# Side-chain edits in an antibody Fv directed at a bacterial peptidase

The target was a peptidase from Pseudomonadota, possibly a single domain of it: MNSQFSQRQESEADDYSYDLLRKRGISPAGLATSFEKLAKLEAGRQSSMFDDHPASAERAQHIRDRMAADGIK

The starting Fv, with VH and VL each numbered sequentially, was: VH: QVQLVQSGGGLVQPGGSLRVSCAASGFTFSEIALDWVRQAPGKGFEWVGRSRNNNDDYTTEYAASVRGRFTISRHTSEDLLYLELNTVKTEDTAVYFCARPGAIILPGIIIIPPLAIWGQGTMVTVSS VL: DIQMTQSPSSVSASVGDRVIITCRASQGIGIELAWYQQKPGRAPRLLIYDASNLQSGVPSRFSGRGSGTEFTLTINSLQPEDFATYYCQQDDELPYTFGGGTKVEIK

Here is the predicted structure of the unmutated complex.
């Protein structure tokens, strides 16, 4: 487990990625979709290692929540 | 494969109008902003304008040098980007390029270089 | 608008030479700086984005560095295919603006 990544640092990195996508004119939907695909893989494995990080479903939802707040789909 | 293929252009008199086109393929057209950039003969580049993606309702932005004379629009069902040049001046003579950002989007990996993919260019000559 | 000043305007060099091209921004742009190569009659080719990141397919003899207002493109060991014109471009804000170009010519 890489302890240098915290849940706060992952959320900050996701927000940076979101802002960069918006700035460069690319829909953030692909980022949400990438986390949703990873979440399906995690559900099939049911590993306790994933308890140390926000679940990929939560990261996807965060991106979609930001999209909704910005009025985009 | 991601492509931008341009068409249109040619000779036009000062004060006239002309349309150039950029056909997109290999990506989701609505999700990507598209830019026009021009290069006068023997000169450098000047950004002309942007059509934002569907998240921003395809709103446009223009360089001051062309605002009010040029119009950027999309034909979304045909994946076409247009630049309409109106009230043209001799200083509008240039090769016009359409361009878009690169986009590699994976969990934890975002590689989105700006203006990474360019059309082949379309020459517009404004001459009496 | 952010003005980009590029130098030199031209350089005569031989195959194997090290070529250094400089770009200065009229205000701080962080690392939001790209470098392009253009050959006559062609669209520009992205070499470097975000000041120092090598675009896929670009040879490692190209490198970029800098931040803020001062940036460089270095070509280590110039090859025959590198004779071209090079441009910097800021992408910190619209309108995007470009340097005036540096023509690299065979000596």
């Amino acid at each position: 487990m890489n302890s240098q990544f915290s849940q706060r640092q992952e959320s900050e990195a996701d927000d940076y990625s979101y802002d960069l996508l918006r700035k460069r004119g690319i829909s953030p939907a692909g980022l949400a979709t990438s986390f949703e695909k990873l979440a399906k893989l995690e559900a099939g494995r049911q590993s306790s290692m994933f308890d140390d990080h926000p679940a990929s479903a939560e990261r996807a939802q965060h991106i979609r929540d930001r999209m909704a707040a910005d009025g985009i789909k | 494969q991601v492509q931008l293929v341009q068409s249109g252009g040619g000779l036009v008199q000062p004060g006239g109008s002309l349309r150039v086109s950029c056909a997109a393929s290999g990506f989701t057209f609505s999700e990507i902003a598209l830019d026009w950039v021009r290069q006068a003969p023997g000169k450098g580049f000047e950004w002309v304008g942007r059509s934002r993606n569907n998240n921003d309702d395809y709103t446009t932005e223009y360089a001051a040098s062309v605002r009010g004379r040029f119009t950027i629009s999309r034909h979304t069902s045909e994946d076409l980007l247009y630049l309409e040049l109106n009230t043209v001046k001799t200083e509008d003579t240039a090769v016009y390029f359409c361009a878009r950002p690169g986009a590699i989007i994976l969990p934890g990996i975002i590689i989105i270089p700006p203006l990474a993919i360019w059309g082949q260019g379309t020459m517009v000559t404004v001459s009496s | 608008d952010i003005q980009m000043t590029q130098s030199p305007s031209s350089v005569s060099a031989s195959v194997g030479d090290r070529v250094i091209i400089t770009c200065r921004a009229s205000q701080g742009i962080g690392i939001e700086l790209a470098w392009y190569q253009q050959k006559p009659g062609r669209a520009p080719r992205l070499l470097i984005y975000d000041a120092s990141n090598l675009q896929s397919g670009v040879p490692s003899r190209f490198s970029g560095r800098g931040s803020g207002t001062e940036f460089t493109l270095t070509i280590n060991s110039l090859q025959p295919e590198d004779f071209a014109t090079y441009y910097c471009q800021q992408d910190d804000e619209l309108p995007y603006t470009f340097g005036g170009g540096t023509k690299v010519e065979i000596k």

All structures and effects described here were computed, by predicting each complex and assessing its interface, and none was measured.

1. The first round, VH P113->Q in CDR-H3, was predicted to be beneficial. Proline and glutamine both only grazed target R24, so direct contact did not explain the gain. Nearby, VH A103 settled against target I26, while VH I112 lost its contact with I26 and its backbone hydrogen bond to target R24, and VH P114 eased away from R24. Removing a proline may have let the loop rearrange. The edit was carried forward.

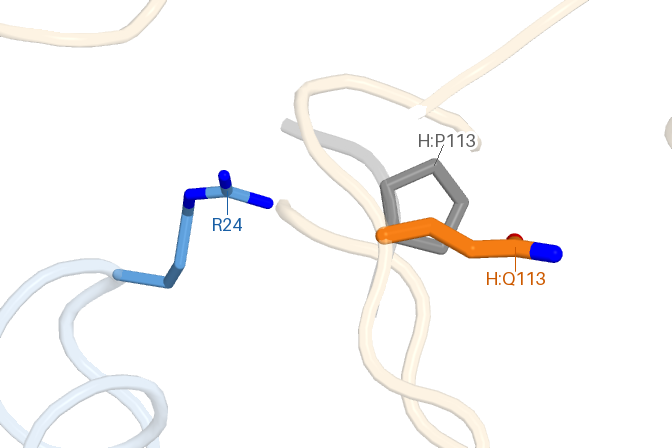
VH P113->Q beside target R24, with the old side chain in gray, the new one in orange and the target in blue. Here and below, any dashes link polar atoms that lie close in one sampled model; the text follows the consensus of the predictions, so the two can differ.

2. Computed binding went down with VH N55->S/I110->L, and the pair was dropped. In CDR-H2, serine kept the hydrogen bond to target S27 but lost asparagine's packing against it. Leucine only brushed target L31, where isoleucine had rested, and VH I105 lost its contacts with target L21 and L31. Looser hydrophobic packing may have outweighed a new salt bridge between VH D57 and target K73, although neither edit was isolated.

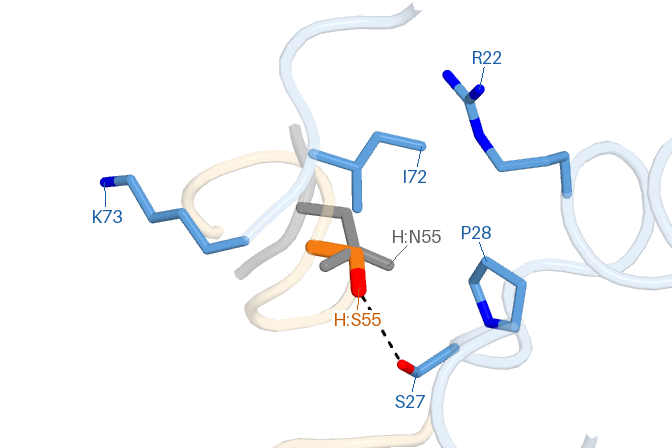
VH N55->S with target R22, S27, P28, I72 and K73.

3. VH P107->Y/VL E32->G gave a far poorer predicted binder and was discarded. The proline had lain against target S34 and L38, and the glutamate had formed salt bridges with target K23 and R24. The variant could not be placed reliably on the target. A bulky ring against the helix, the loss of an acidic partner, or both could have been responsible.

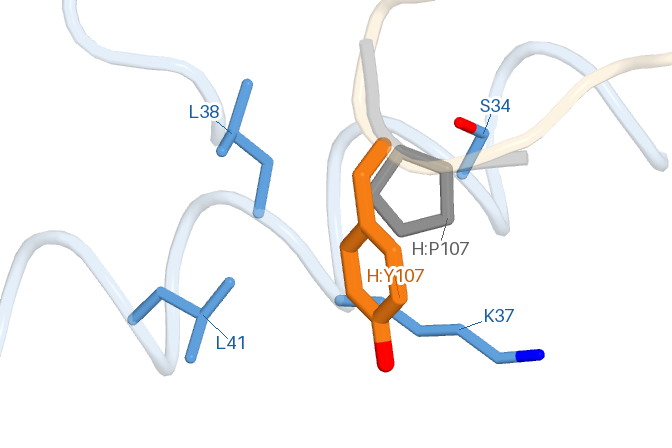
VH P107->Y with target S34, K37, L38 and L41.

4. VH P114->L was expected to reduce affinity sharply and was not kept. Leucine made fuller contact with target R24 than proline had, and CDR-H3 gained some hydrophobic contacts while losing others. VL D92 also lost its backbone hydrogen bond to target K23. This mixed exchange hardly accounted for so large a drop, and the proline may have mattered mainly for the shape of the loop.

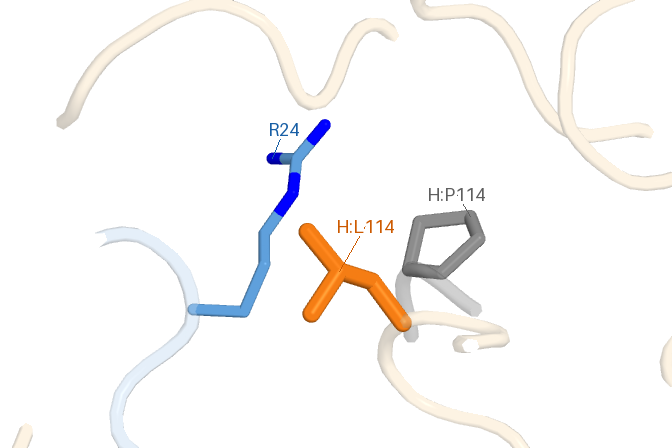
VH P114->L next to target R24.

5. VH P101->A was predicted to be deleterious, so proline stayed. Its ring had rested against target R24 and I26, whereas alanine made only a glancing contact with I26. With no other contact changes, the likeliest cost was the loss of nonpolar surface at the base of CDR-H3.

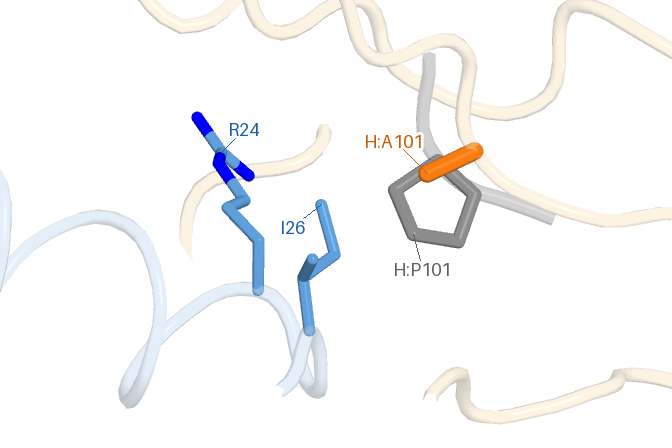
VH P101->A with target R24 and I26.

6. With VH D56->S/VL Y96->H, computed binding went down steeply, and both edits were dropped. The aspartate had formed a salt bridge with target R22, while the tyrosine had only skimmed target R24. No dependable complex was predicted for the variant. Serine cannot replace a negative charge, which made the salt bridge a plausible cause, but a contribution from histidine could not be excluded.

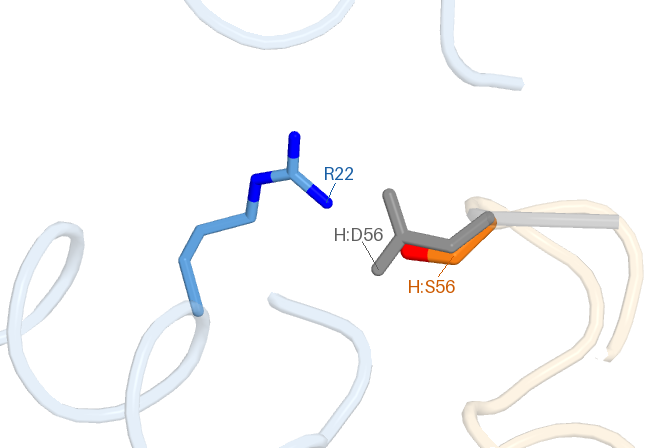
VH D56->S near target R22, with the variant laid onto the earlier design's pose.

7. VH N55->I produced a poorer predicted binder than the best design so far and was set aside. Isoleucine preserved the packing against target S27 and I72, but its hydrocarbon side chain could not make asparagine's hydrogen bond to S27. This single edit suggested that filling the space was not enough and that the serine was better served by a polar partner.

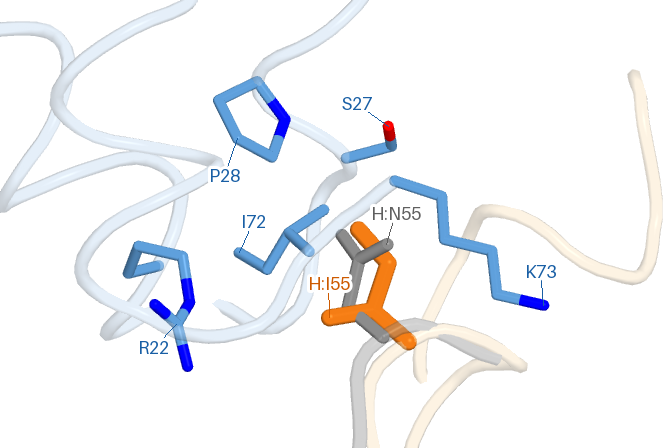
VH N55->I among target R22, S27, P28, I72 and K73.

8. VH I32->V/I112->L was expected to reduce affinity and was not adopted. In CDR-H1, valine lay against target I26 just as isoleucine had. Leucine retained the contacts with target L20 and L21 and added R24, and VH P107 gained contact with target F35. The contacts therefore did not explain the decline, nor could it be assigned to either edit.

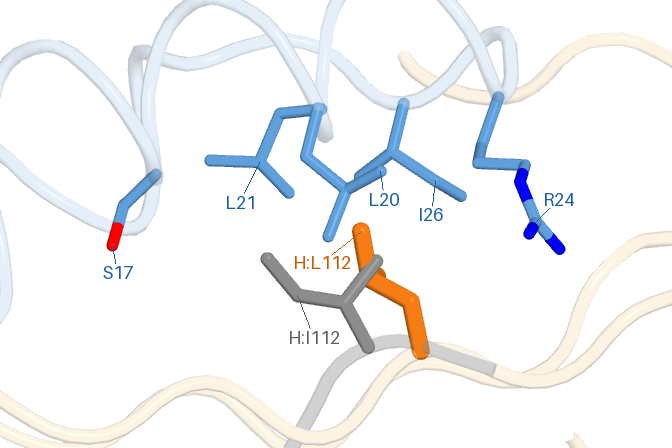
VH I112->L with target S17, L20, L21, R24 and I26.

9. Computed binding went up with VH N55->D/I110->V, which became the best design so far. Aspartate kept the hydrogen bond to target S27 and the packing against S27 and I72. Valine, although smaller than isoleucine, engaged target S17 and L21 as well as L31. VH P107 gained target F35, and VH I112 replaced VH A103 against target I26, while VL E32 lost its salt bridge to target K23. CDR-H3 may have seated better on the hydrophobic helical surface, but the two edits' contributions were not separated.

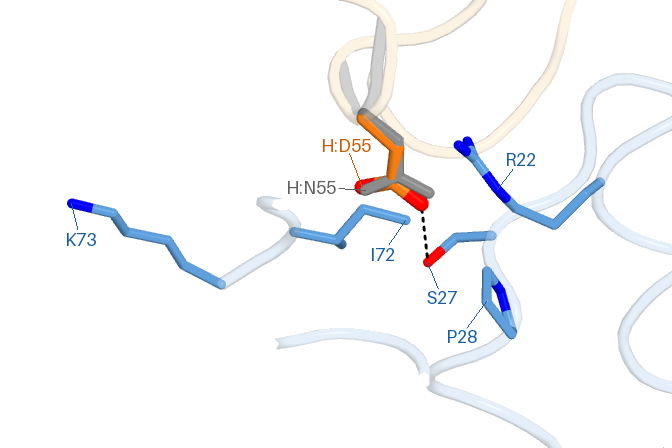
VH N55->D with target R22, S27, P28, I72 and K73.

10. VH E31->D was predicted to be neutral, and glutamate was retained. Both residues lay against target S27 and formed a backbone-to-backbone hydrogen bond with it. A main-chain bond depends little on side-chain length, which probably explained why the shorter acid was tolerated.

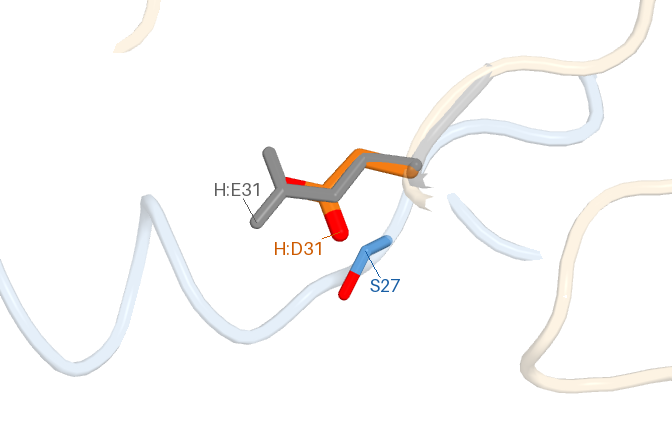
VH E31->D beside target S27.

11. VH D55->R was predicted to be strongly deleterious and was discarded. Aspartate had hydrogen-bonded to target S27 and fitted against S27 and I72, but the arginine variant had no trustworthy binding arrangement. A long cationic side chain may have been too large for this site, or repelled by the nearby target R22 and K73.

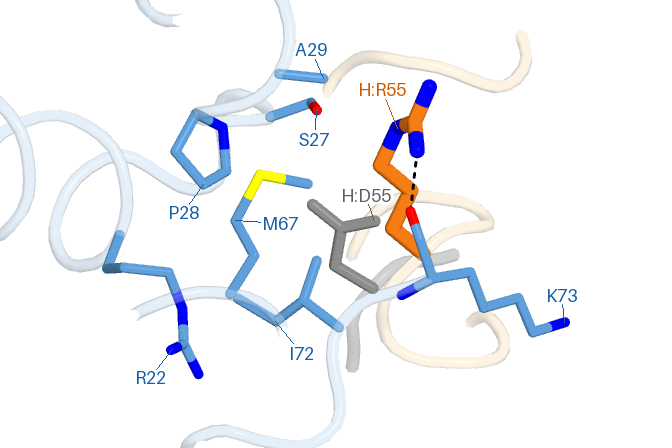
VH D55->R with target R22, S27, P28, A29, M67, I72 and K73.

12. VH I32->F/VH I112->V/VL Y96->F was expected to enhance affinity, and all three edits were carried forward. VH F32 stayed against target I26, and VH V112 covered target L20, L21, R24 and I26 as isoleucine had. VL F96 gave up tyrosine's faint contact with target R24. VL E32 regained its salt bridge to target K23, while VL D92 lost its backbone hydrogen bond to that lysine. A better steric fit over much the same surface was possible, but the contacts singled out no edit as the cause.

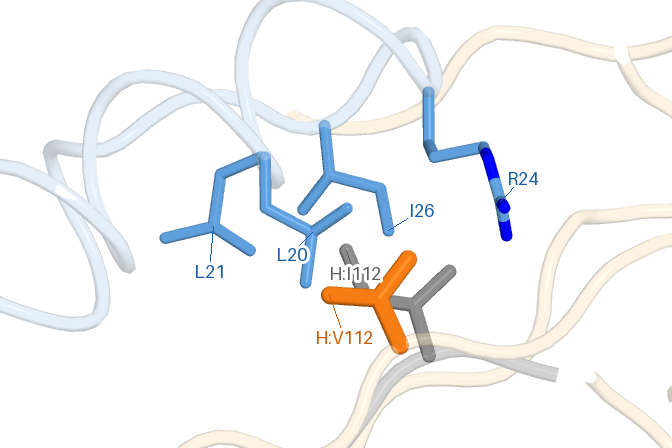
VH I112->V with target L20, L21, R24 and I26.

13. A poorer predicted binder resulted from VH N53->M/D55->V, and neither edit was kept. Methionine traded asparagine's hydrogen bond to the backbone of target G25 for packing along G25, I26 and S27. Valine still met target S27 and I72 but made no hydrogen bond. Elsewhere, VH A103 gained target I26 and VH V110 lost target L31. As in round 7, nonpolar contact seemed an inadequate substitute for hydrogen bonding to this target loop.

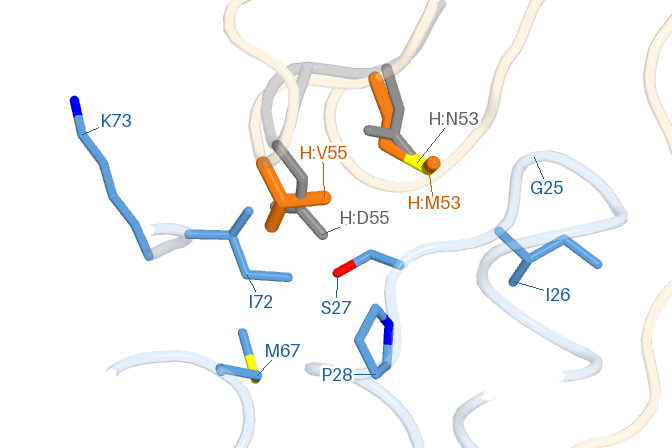
VH N53->M/D55->V with target G25, I26, S27, P28, M67, I72 and K73.

14. Computed binding fell heavily with VH I105->Y/VH V112->M/VL D91->Y, leaving the best design so far unchanged. The isoleucine had contacted target L21 and L31, the valine had covered target L20, L21, R24 and I26, and the aspartate had formed a salt bridge with R24. The variant's placement was too uncertain to define new contacts. Crowding of the hydrophobic patch and removal of a charge pair were both reasonable explanations.

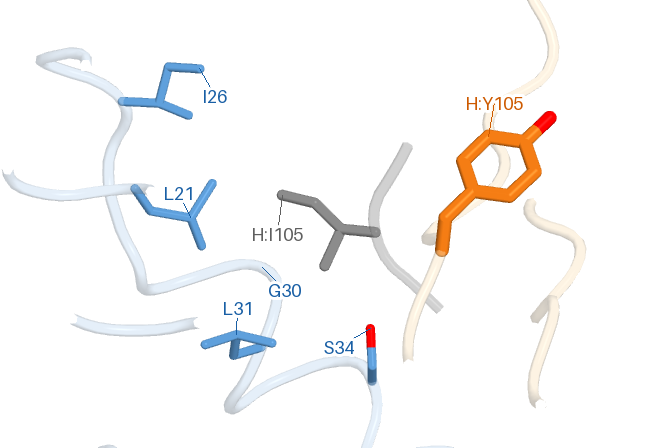
VH I105->Y with target L21, I26, G30, L31 and S34.

15. VH F32->Y/L106->F left computed binding about the same and was not taken up. Tyrosine rested on target I26 as phenylalanine had, and VH residue 106 remained at the fringe of target L31 and S34 with either side chain. The added hydroxyl and the larger ring were apparently accommodated without creating useful interactions.

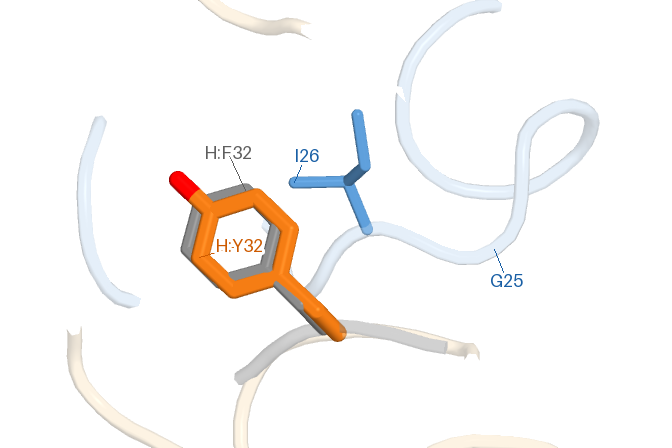
VH F32->Y next to target G25 and I26.

16. VH G108->V/VL D50->E was predicted to be neutral, so the best design so far stood. Valine lost glycine's marginal contacts with target F35 and R59. The longer glutamate reached target Y16 and L20 in addition to R24, but only lightly. VH V110 lost target L31 and VH V112 lost target I26, suggesting that those contacts were either dispensable or offset.

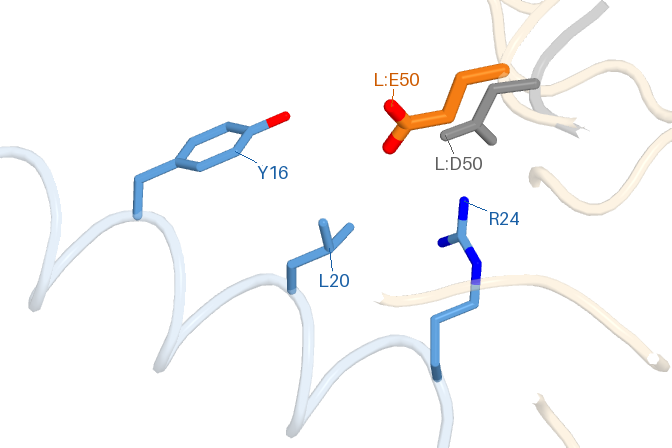
VL D50->E with target Y16, L20 and R24.

17. VH V112->L was expected to reduce affinity, and valine remained. Leucine kept the contacts with target L20, L21 and R24 but not I26, and VH I105 came away from target L21. The I26 contact had also been lost without net penalty in round 16, so it was probably not the whole explanation. Leucine, which branches farther from the backbone than valine or isoleucine, may have fitted the loop less well, consistent with round 8.

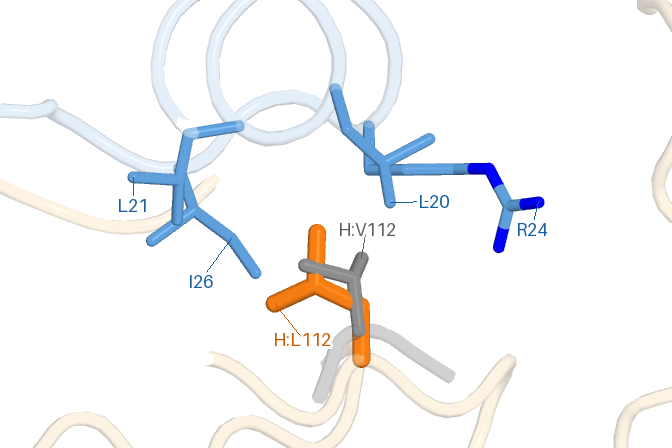
VH V112->L among target L20, L21, R24 and I26.

18. Predicted affinity was essentially unchanged by VH R50->W/N54->D, and the pair was not carried forward. Tryptophan lay against target R24, which arginine had scarcely reached, while aspartate lost asparagine's slight contact with target K73. Target R24 gained a salt bridge with VH D35 and contact with VH P101 but lost its salt bridge with VL E32, and VH A103 met target I26. These gains and losses may have cancelled.

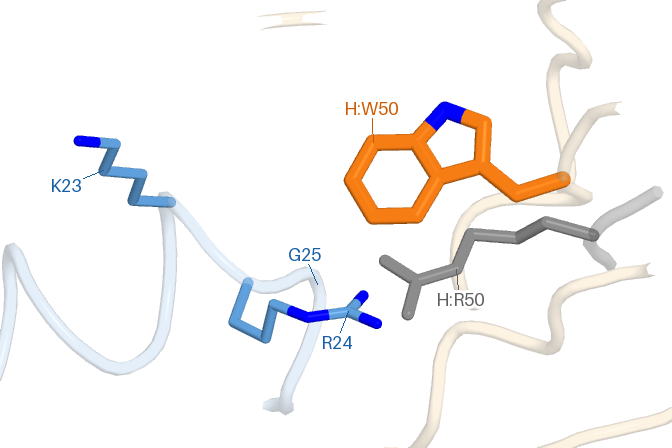
VH R50->W with target K23, R24 and G25.

The best design overall came from round 12 and carried VH I32->F/N55->D/I110->V/I112->V/P113->Q together with VL Y96->F. It was a far better predicted binder than the starting Fv, although its interface was modelled with only moderate confidence.

Its sequence was: VH: QVQLVQSGGGLVQPGGSLRVSCAASGFTFSEFALDWVRQAPGKGFEWVGRSRNNDDDYTTEYAASVRGRFTISRHTSEDLLYLELNTVKTEDTAVYFCARPGAIILPGIVIVQPLAIWGQGTMVTVSS VL: DIQMTQSPSSVSASVGDRVIITCRASQGIGIELAWYQQKPGRAPRLLIYDASNLQSGVPSRFSGRGSGTEFTLTINSLQPEDFATYYCQQDDELPFTFGGGTKVEIK

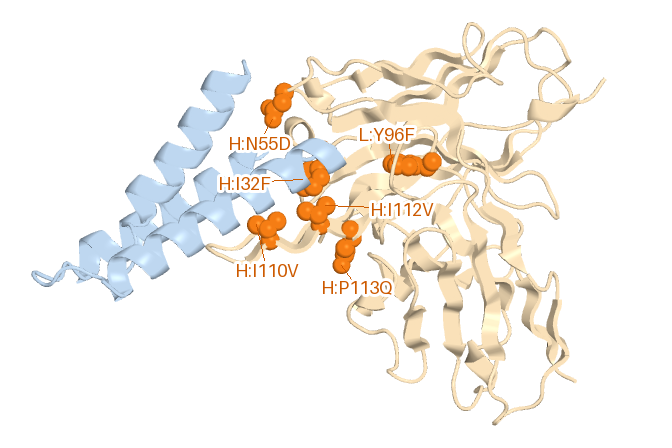
The final complex, with the target in pale blue, the binder in pale orange and side chains that differ from the start as orange spheres.

The predictions favored compact hydrophobic side chains in CDR-H3 against the target's helices. VH I105, V110 and V112 together covered target L20, L21 and L31, VH P107 met target S34, F35 and L38, and VH P101 met target I26. Both valines arrived alongside other edits, although valine was directly preferred to leucine at VH 112. Proline was favored over the replacements tried at VH 101 and 114, whereas glutamine was preferred at VH 113.

Along the target loop from G25 to S27, the predictions favored hydrogen bonds, supplied by the backbones of VH E31 and A33 and by the short polar residues VH N53 and D55. An aromatic ring at VH 32 was compatible with target I26. The target's basic stretch was matched by acids, with VH D56 at R22, VL E32 and D92 at K23, and VL E32 and D91 at R24.

The predictions disfavored hydrophobic or long cationic residues at VH 55, leucine at VH 112 or 114, and alanine at VH 101. Tyrosine at VH 105 or 107 and removal of the acids at VH 56, VL 32 or VL 91 also appeared best avoided, although those changes were seen only in combination with other edits.